User: The target is an HMA domain-containing protein from the Terrabacteria group.

Target sequence: MSEVRFLVPGMTCGHCVNAVSTELSGVPGVETVEVDLETKTVVVHGSQINPNDLIAAVDEAGYEAVGLS

Starting nanobody, numbered sequentially: QVQLVESGGGLVQAGGSLRLSCAASGRTDSLDTMGWFRQAPGKEREIVGAIATFLPLVYYADSVRGRVTISRDYAQNTVYLQMNSLKPEDTAVYYCAASKDDDPFRWSELGFYDYWGQGTQVTVSS

Advisor: All structures and binding changes discussed here are computed predictions, not observations.

User: What does P104F+F105T do to the starting binder?

Advisor: It gives a predicted loss, so the start remains the reference. In CDR3, Pro104 rests against the target's Gly14, Val17 and Asn18, while Phe105 covers target Met11, Thr12, Cys13, Val17 and Leu37. The new Phe104 lies against target Val17, Val35 and Leu37, and the small Thr105 keeps only Cys13. Binder Asp102 also loses its backbone hydrogen bond to target Asn18. Moving the ring one position apparently fails to replace the original fit.

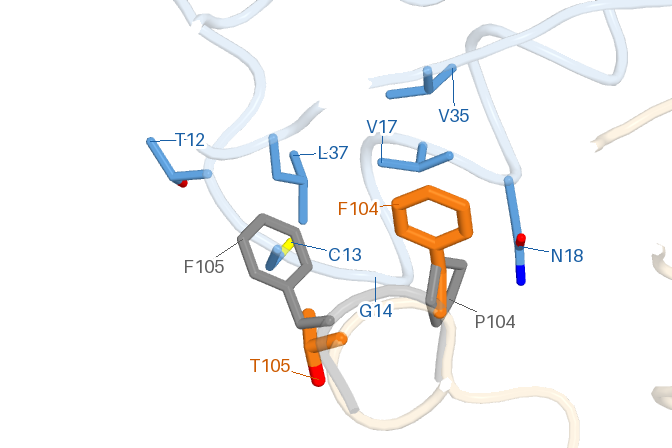
P104F+F105T near target Cys13, Val17 and Leu37, with old side chains gray, new ones orange and target residues blue. Here and below, any dashes link polar atoms that lie close in one sampled model; the text goes by what most predictions agree on, which may be fewer bonds.

User: How about L55Y+P104T+F105D?

Advisor: The predicted loss is large. CDR2's Leu55 normally lies against Asn18 and Thr22 on the target helix, so two contacting loops change at once. No reliable bound arrangement emerges, though a charged aspartate plausibly suits the largely nonpolar patch under position 105 poorly.

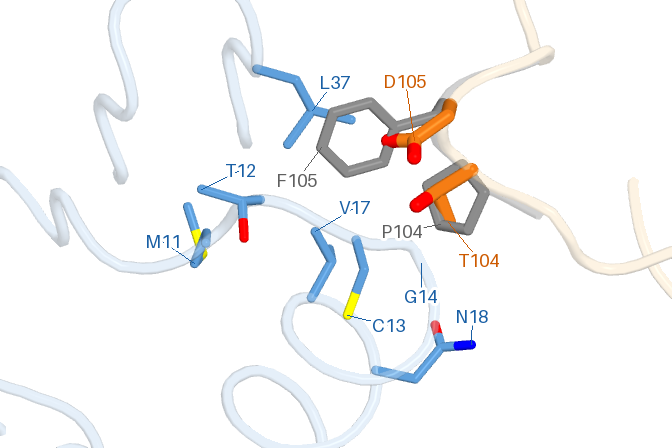
P104T+F105D overlaid on the reference pose, near target Met11, Val17 and Asn18.

User: And F54R+L55N+L57I, all in CDR2?

Advisor: This is predicted to be very harmful. Binder Phe54 has no steady contact, but Leu57 sits between the target's helix and strand, touching Val17, Ser21, Val33 and Val35. Isoleucine branches closer to the backbone and may fit differently, while Asn55 makes a nonpolar contact polar. The binder's placement is uncertain, and the effects cannot be separated.

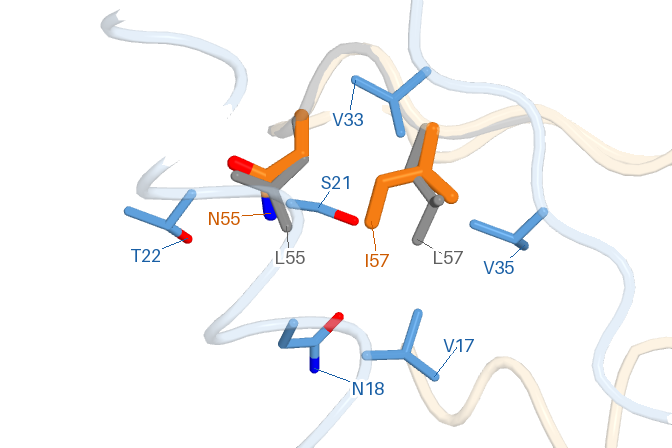
L55N+L57I beside target Asn18, Ser21, Thr22 and Val33.

User: What happens with L55T+L57Y+V58R?

Advisor: A large loss is predicted, with no dependable pose. Besides both leucines, the design replaces binder Val58, which touches target Thr32 and Glu34 and forms backbone hydrogen bonds with target Val33 and Val35. Valine favors this strand-like pairing, and flexible arginine may support it less well, but any of the three could be responsible.

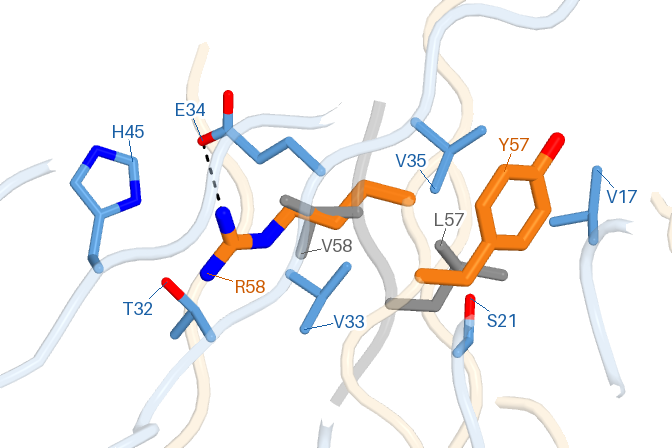
L57Y+V58R near target Ser21 and Thr32 through Val35.

User: What about V58W alone?

Advisor: That single substitution is predicted to be very harmful. Tryptophan retains the backbone groups needed to pair with the target strand, yet the binder no longer docks convincingly. Its bulk probably fits badly beside target Thr32 and Glu34, where compact valine lets the backbones meet.

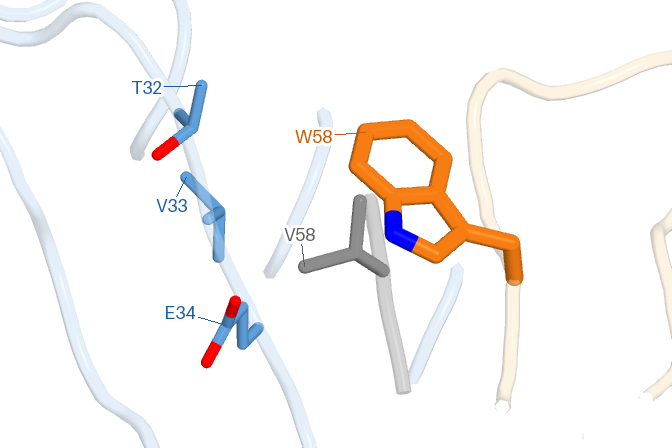
V58W beside target Thr32, Val33 and Glu34.

User: How does L57F+Y59Q fare?

Advisor: It comes out as a predicted loss. Phe57 keeps target Val17, Ser21 and Val35 but loses Val33. Binder Tyr59 leans on target Asp36, whereas Gln59 only grazes Val35 and Leu37. The binder's Leu55, Asp102 and Pro104 all lose contacts with target Asn18, which suggests that the larger ring nudges the helix away, although neither substitution is tested alone.

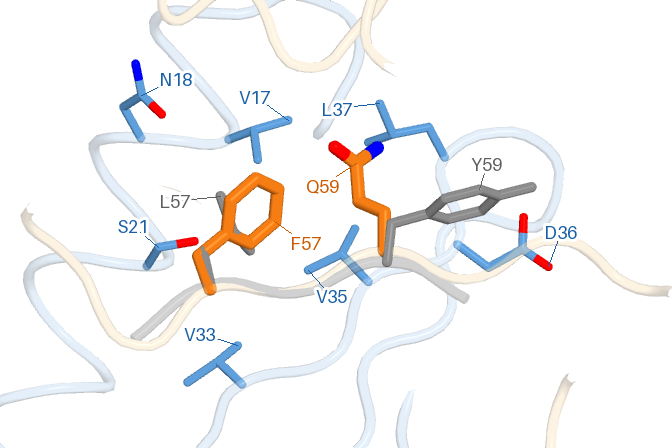
L57F+Y59Q near target Val17, Asn18, Val35 and Asp36.

User: And L55N by itself?

Advisor: It brings a large predicted loss. Asparagine is close to leucine in size but polar, and the complex becomes poorly defined. Although target Asn18 and Thr22 are polar too, they seem to favor nonpolar packing here. This substitution could be enough to explain the earlier loss with F54R+L55N+L57I.

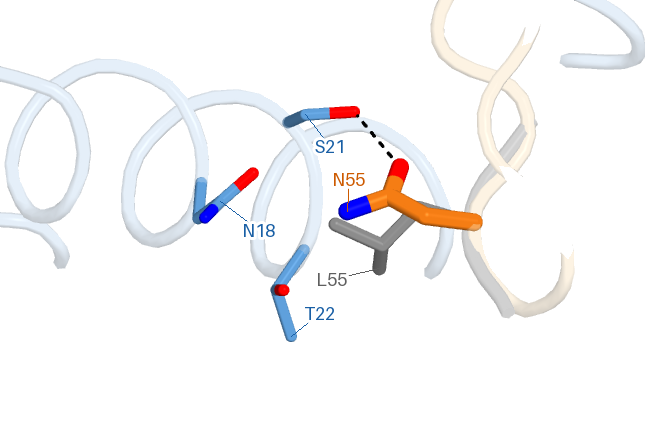
L55N beside target Asn18, Ser21 and Thr22.

User: What does V58P do?

Advisor: It is predicted to be severely harmful. There is no trustworthy pose to inspect, but proline lacks the backbone amide hydrogen, so it probably breaks the pairing that binder Val58 makes with target Val33 and Val35.

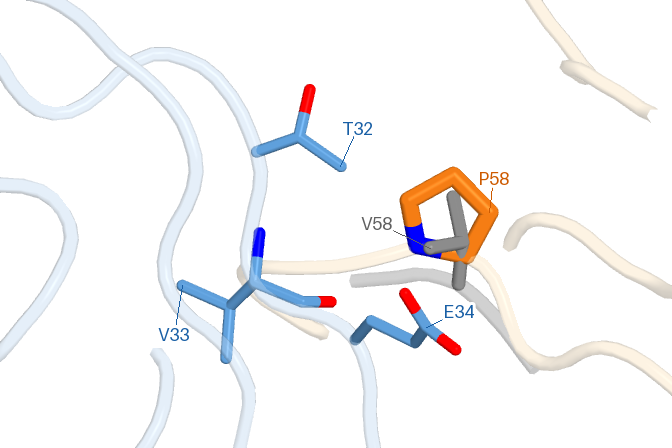
V58P overlaid on the reference pose, beside target Thr32, Val33 and Glu34.

User: How about L57V+D103E+F105S?

Advisor: The result is a large predicted loss, and the new contacts are uncertain. Binder Asp103 only brushes target Gly14, so the other substitutions are likelier causes. Valine shortens the reach of position 57, and serine removes the ring at 105, trimming two side chains that cover target Val17.

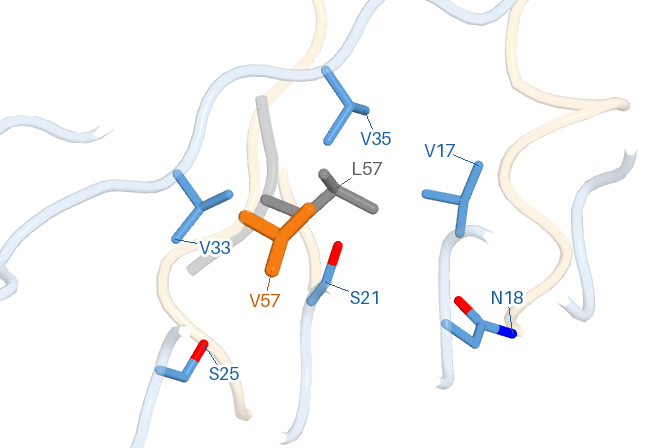
L57V among target Val17, Ser21, Val33 and Val35.

User: What about just P104S?

Advisor: A large loss is predicted here too, leaving the binder without a settled position. Proline both stiffens CDR3 and presents a small nonpolar ring to target Gly14, Val17 and Asn18. Serine is polar and more flexible, so it probably sacrifices packing and loop shape together.

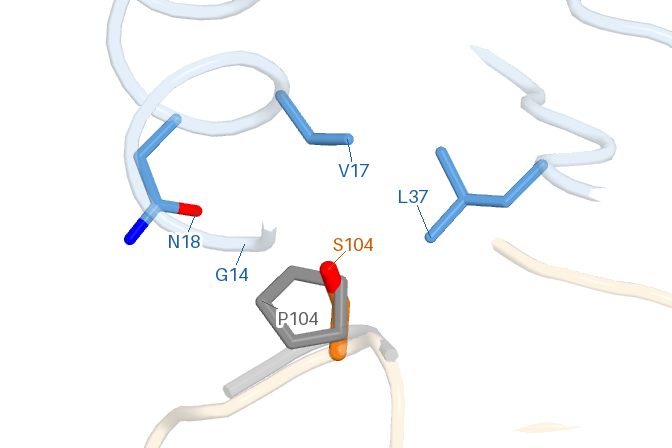
P104S near target Gly14, Val17 and Asn18.

User: What comes of D102S+F105V?

Advisor: This pair is predicted to be harmful. Binder Ser102 preserves the backbone hydrogen bond to target Asn18. Val105 touches target Cys13, Gly14 and Leu37 but no longer reaches Met11, Thr12 or Val17, suggesting that a small nonpolar side chain cannot stand in for the broad ring.

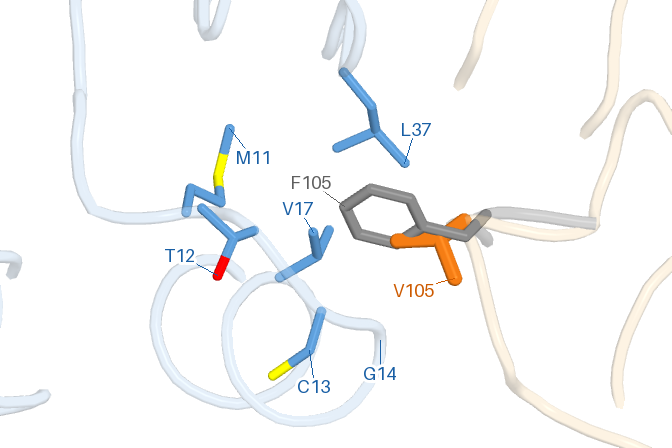
F105V near target Met11 through Gly14, Val17 and Leu37.

User: And P56F+V58R+P104W?

Advisor: It produces a large predicted loss. In the reference, binder Pro56 touches target Ser25 and shares a backbone hydrogen bond with target Val33. Replacing both prolines and Val58 with large residues may crowd the interface and reshape both loops, but the pose is too uncertain to tell.

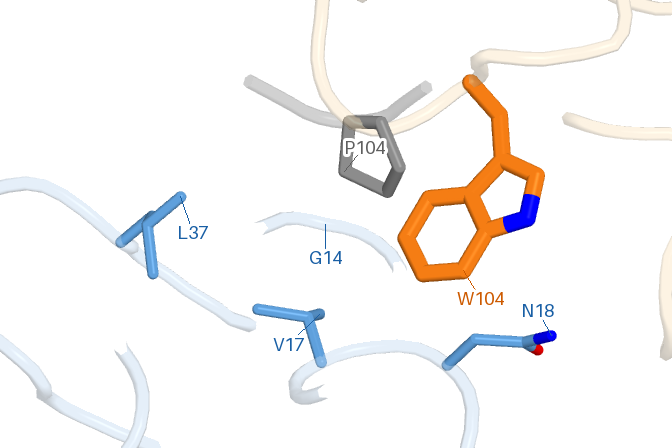
P104W near target Gly14, Val17, Asn18 and Leu37.

User: How does L55F+L57N+D103F compare?

Advisor: It is predicted to be very harmful, with no clear binding mode. Asn57 would put an amide among the target valines that leucine normally covers, a plausible penalty. The added rings at binder positions 55 and 103 may also contribute.

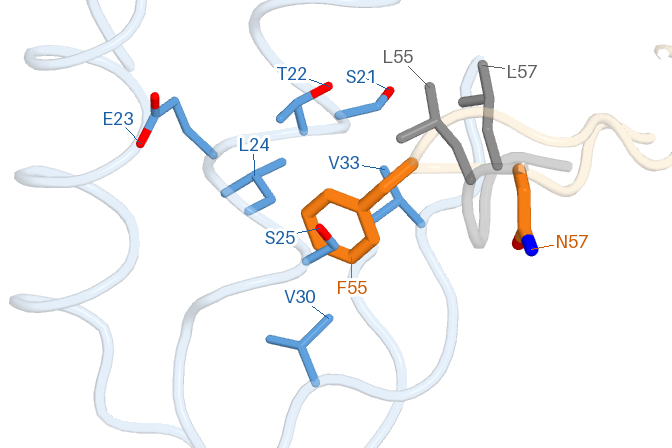
L55F+L57N overlaid on the reference pose, near target Ser21, Thr22, Ser25 and Val33.

User: What happens with F54K+F105Y?

Advisor: It gives a predicted gain and becomes the reference. Tyr105 retains ring packing against target Thr12, Cys13, Val17 and Leu37, and adds hydrogen bonds to the target's Met11 backbone and Lys40. Keeping the ring while adding a hydroxyl plausibly helps, even though binder Asp62 now approaches the like-charged target Glu38. Neither residue at binder position 54 makes steady contact, but F54K may still share the credit.

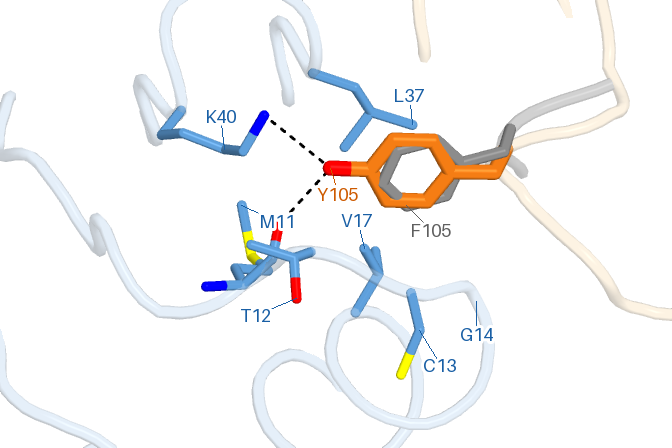
F105Y near target Met11, Cys13, Leu37 and Lys40.

User: What about L55S+P56S+P104Q on that design?

Advisor: A large predicted loss follows, so the reference stands. Three nonpolar binder residues that line the target helix from Gly14 to Ser25 become polar, and no convincing complex remains. This agrees with the single substitutions L55N and P104S.

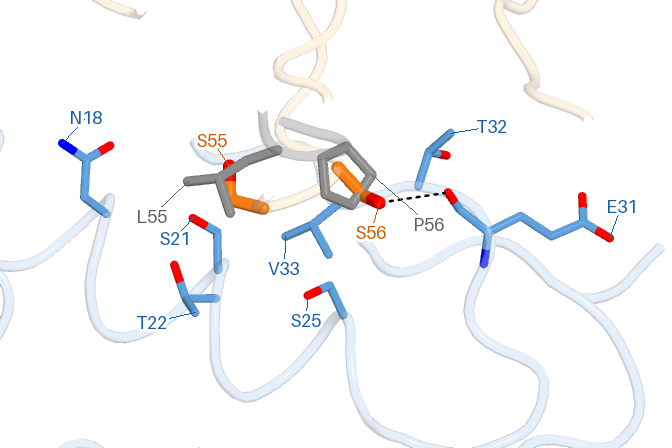
L55S+P56S near target Asn18, Thr22, Ser25 and Val33.

User: And D102S on its own?

Advisor: It is predicted to be helpful and is carried forward. The hydrogen bond to target Asn18 survives, as it uses the binder's backbone. Binder Leu57 loses contact with target Val33, and Tyr105 loses its bond to target Lys40, so the contacts do not explain the gain. The result does point to F105V as the likelier problem in D102S+F105V.

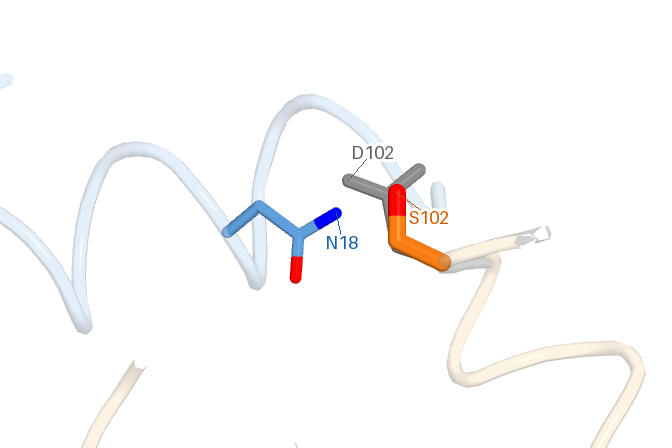
D102S beside target Asn18.

User: What does S102D+R106G+S108K do?

Advisor: This design shows a predicted gain and takes over as the reference. In CDR3, Ser108 has no steady contact, whereas Lys108 forms a salt bridge with target Glu38, a plausible source of the benefit. Position 106 has no lasting contact before or after, and the restored Asp102 keeps the bond to target Asn18. Binder Leu57 regains target Val33, while framework Arg65 loses its packing and salt bridge with target Asp36. No substitution can be credited alone.

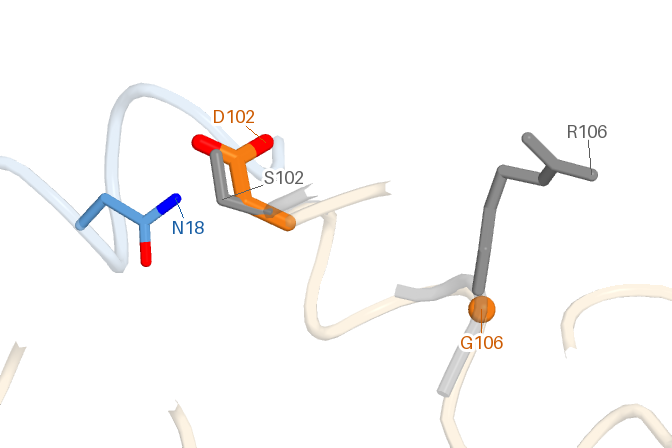
S102D+R106G with target Asn18.

User: How about D29F+T53V+K100S?

Advisor: It is predicted to be harmless but brings no clear gain, so it is not kept. These binder positions lie in CDR1, CDR2 and CDR3 respectively, and none engages the target consistently with either side chain.

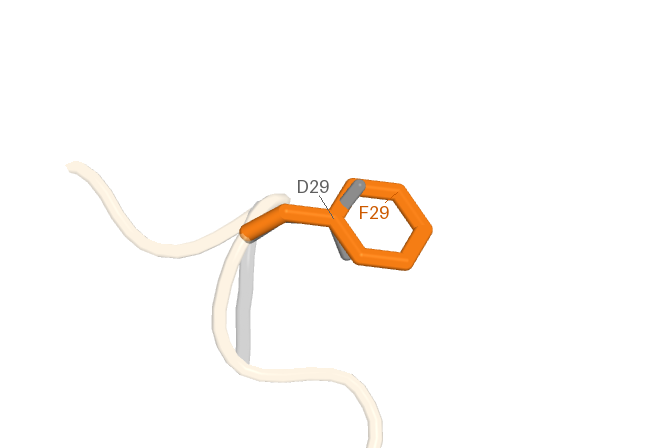
D29F, with no target residue close enough to draw.

User: Which design is best overall?

Advisor: The best carries F54K+F105Y+R106G+S108K, with position 102 back to aspartate, and shows a large predicted gain over the start, with a confidently modelled interface.

Its sequence is: QVQLVESGGGLVQAGGSLRLSCAASGRTDSLDTMGWFRQAPGKEREIVGAIATKLPLVYYADSVRGRVTISRDYAQNTVYLQMNSLKPEDTAVYYCAASKDDDPYGWKELGFYDYWGQGTQVTVSS

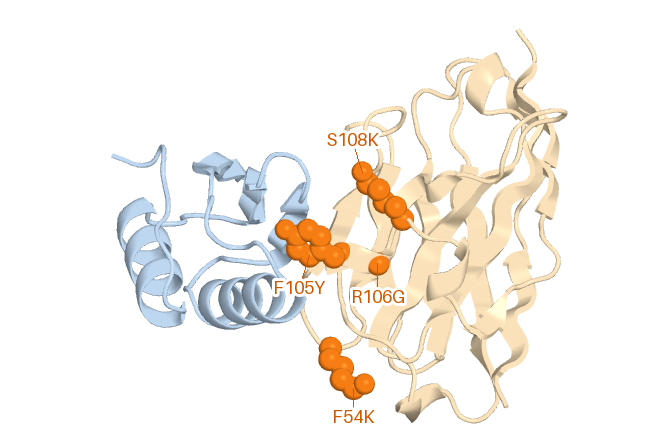
The final complex, with the target pale blue, the binder pale orange and side chains that differ from the start as orange spheres.

User: What does this target want from a binder?

Advisor: The predictions favor a CDR2 that pairs its backbone with target Val33 and Val35 through Pro56 and a compact Val58, with Leu55 against the helix and Leu57 between helix and strand. In CDR3, they favor the small, rigid Pro104 and an aromatic ring at 105, where tyrosine can also bond to the target's Met11 backbone. Positive binder side chains appear to suit the acidic edge, with Arg65 meeting target Glu34 and Lys108 meeting target Glu38. Binder position 102 contacts through its backbone and accepts aspartate or serine.

The predictions argue against polar replacements at binder positions 55 and 104, and against tryptophan or proline at 58. Replacing Leu57 or removing the ring at 105 also looks unfavorable, though that evidence comes only from combined substitutions.